Mutating a minibinder against quinol monooxygenase YgiN

Target, YgiN from Pseudomonadota: MHRRTFLTTLAAGLAAMPLAPALAAGGDASMHGLIGKLRAQPGQRGALAAILLESTTSMPGCLAYVVAEDTEDADALWITEVWDNAQSHQASLQLPAVRDAIARARPLIAGFDSHWITRPLGGVGLAD

Starting binder: MSEEDRDLKEWLIRNGKEAKAIFSQFVGTEEDFEEMMKEDPKEAYKFLREMKKLIEKLRRRKQ

Structure prediction before any mutation:
């Protein structure tokens, strides 16, 4: 057993691709939301936020990408994302600018404090 | 590799779907995580510990 095989096995789920393209006609109505809370290394919250904001301004299918400071934990950032579908979010992970941003962000991250998947129904500022 | 590190990898196998969701928002793809594990194992295991702590916290709140 090798470490590479171990992680590759994790990625092998059929859920990564929805059913046939006909599902896209029925499944495309569902927006995909992510709400997460990231904890920065001490003193690094501002630098981390800047990386996330600069590198996420042009992502196909992204309807909202909001980075907010937690008002009680000086190290924490909230990240709220809305995507037109889950596939658009997955595709964004391959964009060179996004991969570069994540690589630059990693040493500034101390941990993860919250993570939720949601199904956005709409809202002011989202595409109608 | 320590015994803790082996335990974290076994945990990741058992909890892969939930871990993948967190990877996808904060860390990148599974391929990105594999690269990080090769290049900087200490940082990769730090992230695994943090993901495990978060997932276990979320499970407790649901019960």
């Amino acid at each position: 057993m090798h470490r590479r095989t171990f992680l590759t096995t994790l990625a092998a789920g059929l859920a990564a691709m929805p059913l046939a393209p006909a599902l896209a006609a029925g499944g495309d109505a569902s927006m995909h939301g992510l709400i997460g809370k990231l904890r920065a290394q001490p003193g690094q919250r501002g630098a981390l936020a800047a990386i996330l904001l600069e590198s996420t301004t042009s992502m196909p299918g992204c309807l909202a990408y909001v980075v907010a400071e937690d008002t009680e934990d000086a190290d924490a950032l909230w990240i709220t994302e809305v995507w037109d579908n889950a596939q658009s979010h997955q595709a964004s992970l391959q964009l060179p600018a996004v991969r570069d941003a994540i690589a630059r962000a990693r040493p500034l991250i101390a941990g993860f404090d919250s993570h939720w998947i949601t199904r956005p129904l709409g809202g002011v500022g989202l595409a109608d | 590799m320590s015994e803790e590190d082996r335990d974290l990898k076994e945990w990741l196998i058992r909890n892969g779907k939930e871990a993948k969701a967190i990877f996808s928002q904060f860390v990148g793809t599974e391929e990105d995580f594999e690269e990080m594990m090769k290049e900087d194992p200490k940082e990769a295991y730090k992230f695994l510990r943090e993901m495990k702590k978060l997932i276990e916290k979320l499970r407790r709140r649901k019960q």

All structures and binding outcomes here were predicted by computation, and none was measured in an experiment.

1. The first mutant was Q25S+F26S, in binder helix 1. Q25 had lain against target L34 and H115 and hydrogen-bonded to E81, H115 and the I79 backbone, while F26 had nestled among target G36, L38, I79 and F112. The result was predicted to be a far looser binder than the starting design, which remained the running best. It could not be placed reliably on the target, perhaps because serine was too short to do either job.

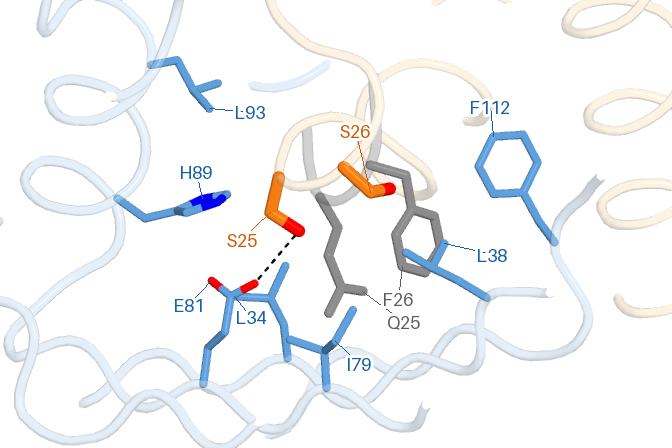
Q25S+F26S near target L34, L38, I79, E81 and F112, with old side chains in gray, new ones in orange and target residues in blue. Throughout, dashed lines are the polar contacts of just the one model drawn; only those that persist from model to model count as bonds in the text.

2. F26S+E34N changed the same phenylalanine along with E34, a helix 2 residue with no steady target partner. The models suggested that this mutant bound far less tightly than the running best. S26 reached only target F112, N34 grazed target F6 and L10, and the binder shifted, losing backbone hydrogen bonds to target H89 and R106. An emptied hydrophobic pocket was the likely cause, though the mutations were not separated.

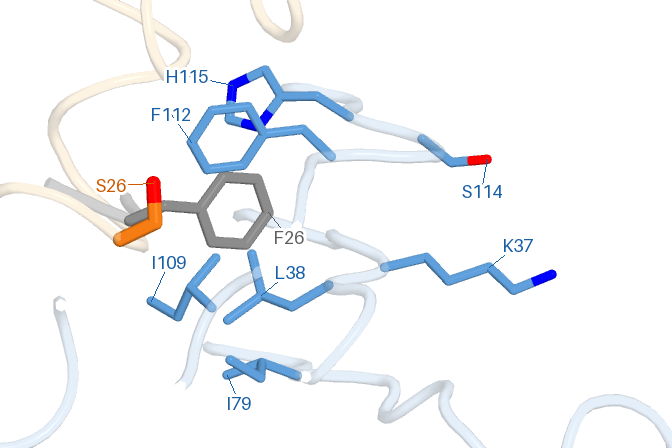
F26S with target L38, I79, F112 and H115.

3. Q25L+V27L replaced the glutamine and nearby V27, which had touched target F112 and hydrogen-bonded through its backbone to R106. In the model, the pair made the binder far less sticky. The leucines kept the nonpolar contacts, but the hydrogen bonds at both positions disappeared, and binder I22 left target F112. Leucine's lack of a polar side chain at position 25 plausibly contributed.

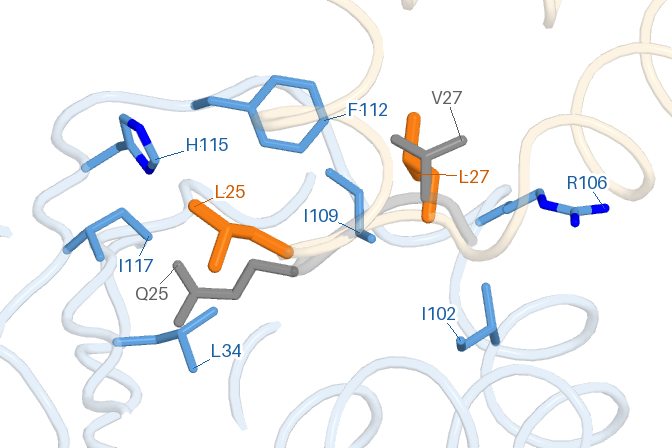
Q25L+V27L with target L34, R106, F112 and H115.

4. Q25F+E34L put a ring in place of the hydrogen-bonding glutamine and a leucine at the noncontacting position 34. The calculations indicated that this strongly disfavored complex formation. F25 touched target L34, G36, I79, E81 and H115 without hydrogen bonding, and the new leucine found no steady partner. Wider packing apparently could not replace the polar interactions.

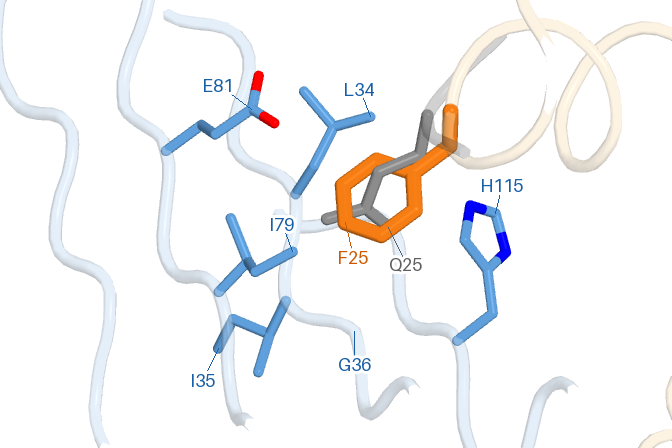
Q25F with target L34, G36, I79, E81 and H115.

5. M51Q altered a helix 3 methionine that had rested on target F112. After this mutation, predicted affinity was much lower. Q51 still touched F112, so the contacts alone did not explain the drop. A polar amide may have been a poor substitute for methionine against an aromatic ring.

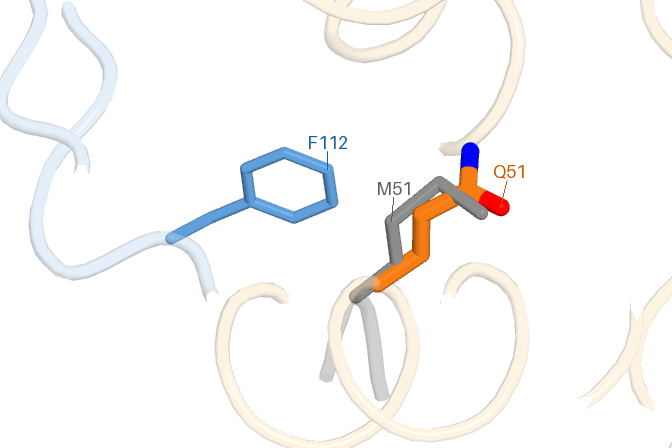
M51Q beside target F112.

6. F26Y+T29D added a hydroxyl to the pocket phenylalanine and a charge at loop residue T29, which had leaned on target L93. Computed binding came out far weaker than for the running best. The binder shifted, Y26 kept target L38 and F112 but lost G36 and I79, and D29 only brushed target Q94. The pocket may have had no room for a hydroxyl, although the loop mutation could also have been responsible.

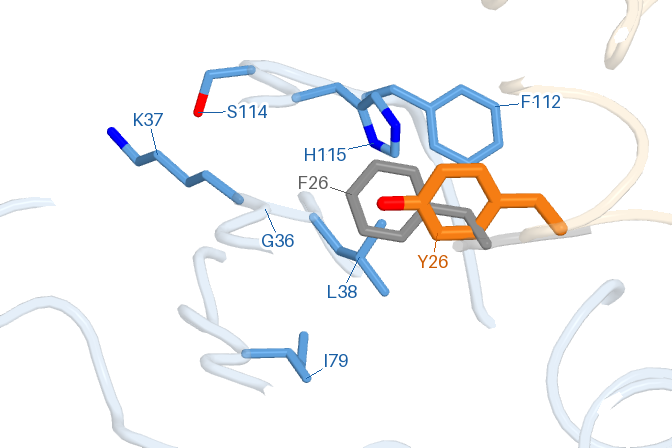
F26Y with target G36, L38, I79 and F112.

7. E34Y put an aromatic residue on helix 2, where the glutamate had made no lasting target contact. The resulting binder was predicted to be about as tight as the running best and was not kept. Y34 found no lasting contact either, suggesting that this position lay outside the interface.

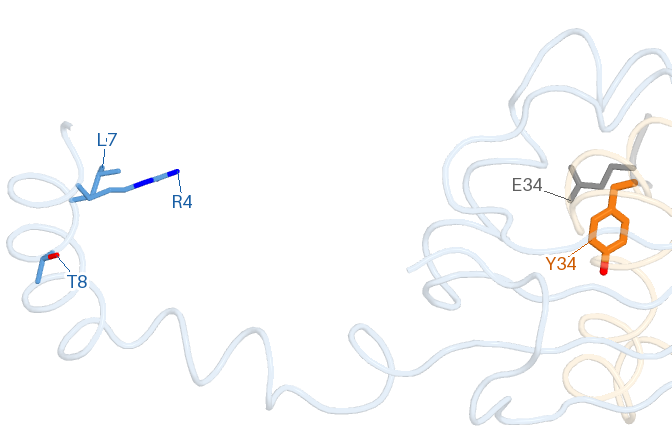
E34Y with target R4, L7 and T8.

8. Q25F by itself replaced the amide that had bonded to target I79, E81 and H115. Taken alone, it was expected to bind far less tightly than the running best. The ring again touched those residues without hydrogen bonding, and the backbone of binder S24 lost its bond to target H89. Q25F was thus enough to account for mutant 4, probably by leaving polar target groups unsatisfied.

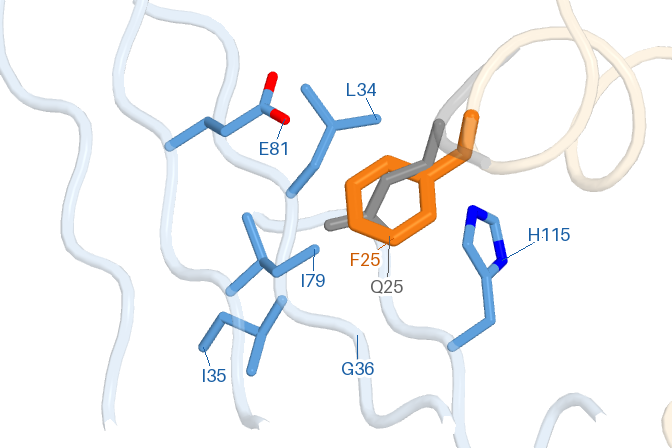
Q25F among target L34, I35, G36, I79, E81 and H115.

9. M36Y+E50I changed helices 2 and 3. M36 had touched target R106, while E50 had formed a salt bridge with target R39 and lain along G111 and F112. Together the mutations left the modelled binder much less sticky. Y36 still met R106 and I50 added target A110, but the salt bridge vanished and the binder shifted, pulling its I22 and V27 off target F112. Either the lost charge pair or the bulkier tyrosine could have been the cause.

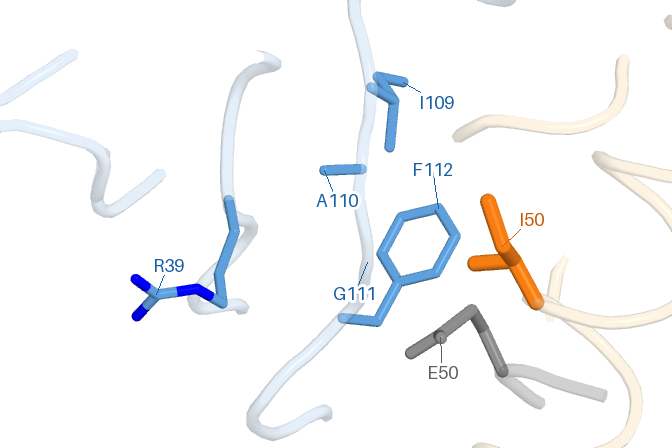
E50I with target R39, A110, G111 and F112.

10. Q25Y+V27I enlarged both the hydrogen-bonding glutamine and the valine next to target F112. By calculation, complex formation was heavily disfavored. Y25 only skimmed target E81 and H89, and I27 kept the backbone bond to target R106 but lost F112. Tyrosine's hydroxyl seemingly could not reproduce the geometry of glutamine's amide.

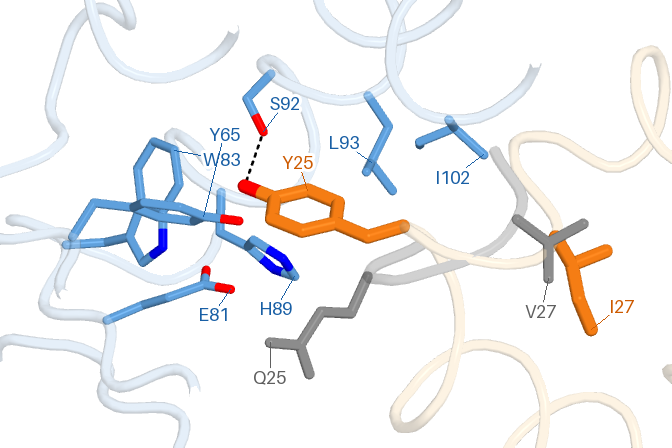
Q25Y+V27I near target E81, H89, L93 and I102, with the old binder laid onto the new pose.

11. L58Q changed a helix 3 leucine that had made only glancing contact with target H115. Predicted affinity was higher afterward, and this mutant became the running best. Q58 hydrogen-bonded to the backbone of target H115 and lay against W116, while binder V27 and D32 gained packing and a salt bridge, respectively, with target R106. An amide likely suited the available backbone of this target strand, to which a leucine side chain could not bond.

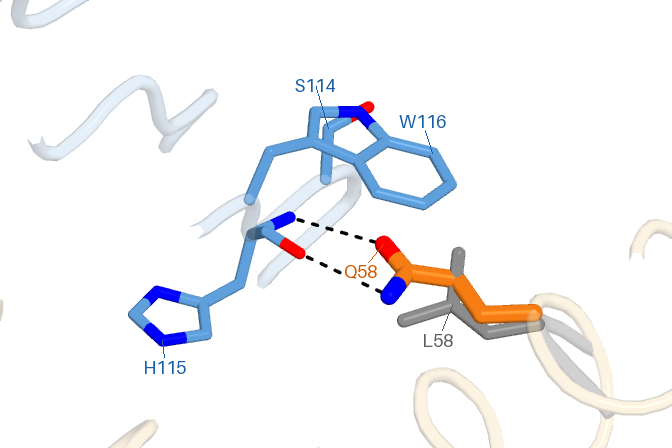
L58Q with target S114, H115 and W116.

12. I22V+V27L was made on top of L58Q. In helix 1, I22 had touched target F112 and H115, and V27 had touched target F112 and R106, with a backbone bond to the latter. Modelled binding came out stronger, and both mutations joined the running best. V22 kept only H115 and L27 only F112. Binder E43 replaced D32 as the salt-bridge partner of target R106, and binder L54 reached target H115. Redistributing bulk may have seated helix 3 better, but neither mutation could be credited alone.

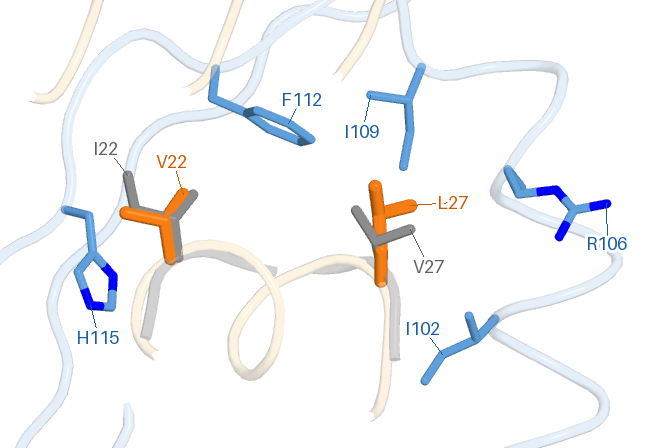
I22V+V27L with target I102, R106, F112 and H115.

13. K46R swapped a helix 3 lysine that had hydrogen-bonded to the backbone of target I109. The prediction was a binder about as tight as the running best, so lysine stayed. R46 bonded to the backbones of target I109 and A110, but binder E43 lost target R106 and binder L54 lost target H115. The gain and losses may have cancelled.

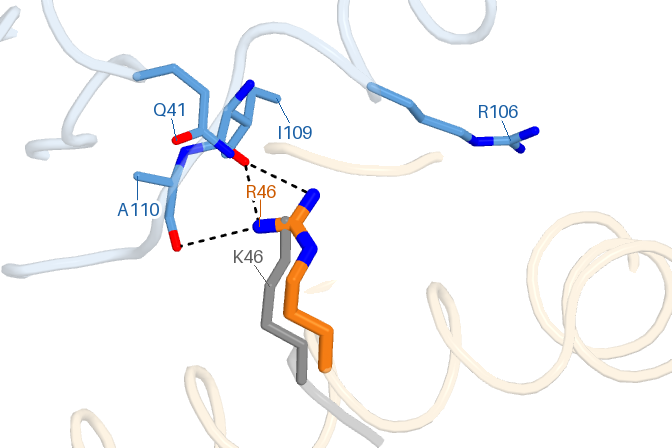
K46R with target Q41, R106, I109 and A110.

14. E43L removed the charge from a helix 3 residue that had lain against target R106 and salt-bridged to it. This mutant was expected to bind about as tightly as the running best and was not carried forward. L43 still touched R106, and binder K46 picked up target A110. The salt bridge was apparently worth little, or packing made up for it.

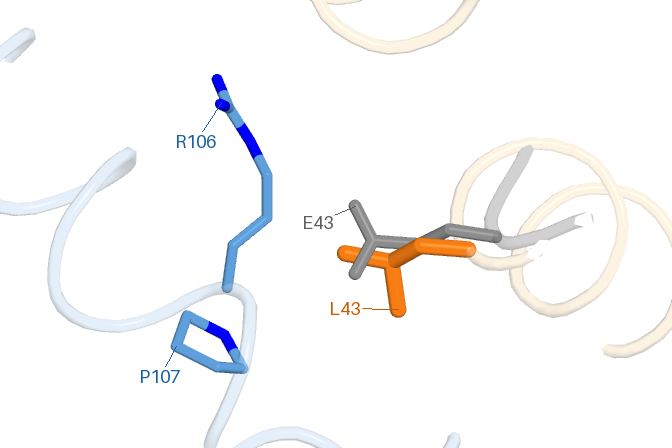
E43L beside target R106 and P107.

15. Q25L revisited the glutamine bonded to target I79, E81 and H115, now as a single change to the running best. It made the binder far less sticky in the prediction. L25 stayed against target L34 and H115 but made no hydrogen bonds, and binder E43 lost its salt bridge to target R106. With the local packing preserved, this pointed to the amide as the important feature.

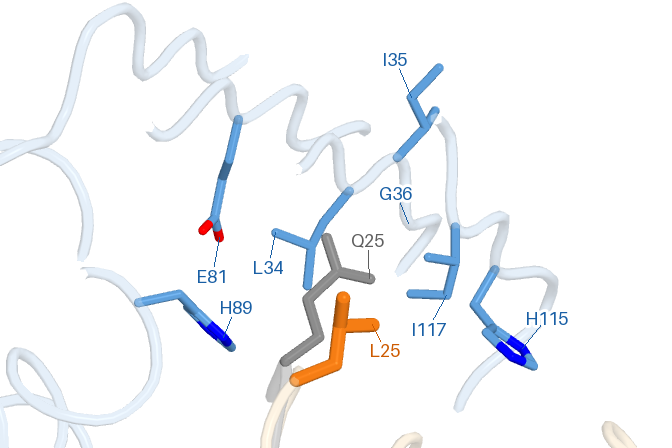
Q25L with target L34, E81, H89 and H115.

16. F26M put a flexible hydrophobic chain in place of the ring held among target G36, L38, I79 and F112. The calculations indicated that it disfavored complex formation, and F26 was retained. M26 kept all those neighbors except I79, and binder L54 slipped off target H115. Methionine probably filled the pocket less completely.

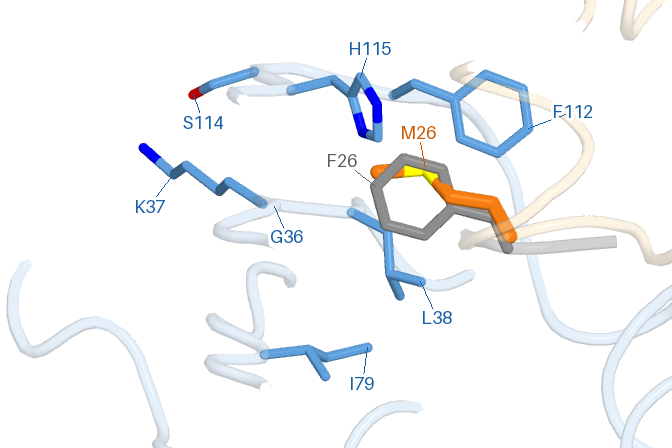
F26M with target G36, L38, I79 and F112.

17. M36E introduced an acid where the helix 2 methionine had rested against target R106. After the mutation, computed affinity was lower, and the running best stood. E36 kept the contact and formed a salt bridge with R106, but binder E43 lost its own. The mutant seemingly traded one charge pair for another while giving up a hydrophobic side chain.

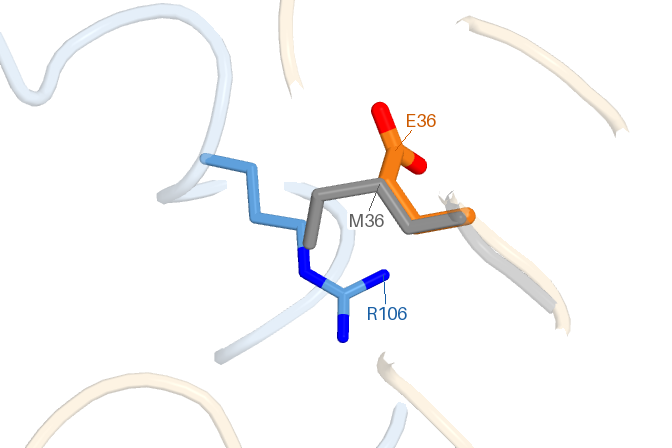
M36E beside target R106, with the old binder laid onto the new pose.

The best design overall was mutant 12, carrying I22V+V27L+L58Q. It was predicted to bind better than the start, with a confidently modelled interface.

Final binder: MSEEDRDLKEWLIRNGKEAKAVFSQFLGTEEDFEEMMKEDPKEAYKFLREMKKLIEKQRRRKQ

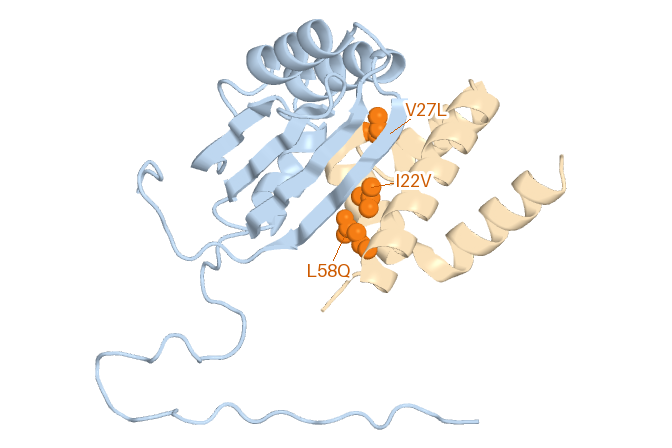
The final complex, with the target in pale blue, the binder in pale orange and the I22V, V27L and L58Q side chains as orange spheres.

The predictions favored a binder anchored by Q25 and F26: an amide to hydrogen-bond with target I79, E81 and H115, beside a plain aromatic ring to fill the pocket of target G36, L38, I79 and F112. They also favored hydrophobic M51 against target F112, a glutamine at binder position 58 to reach the target H115 backbone, and binder V22 and L27 as a pair. Methionine was preferred to glutamate at binder position 36. Binder E50, opposite target R39, looked worth keeping, though it was never changed alone.

Binder positions 34, 43 and 46 tolerated the single mutations tried. The predictions argued against replacing Q25 with leucine or an aromatic residue, making F26 smaller or more polar, and putting polar side chains in place of M36 or M51, even where that added a salt bridge to target R106.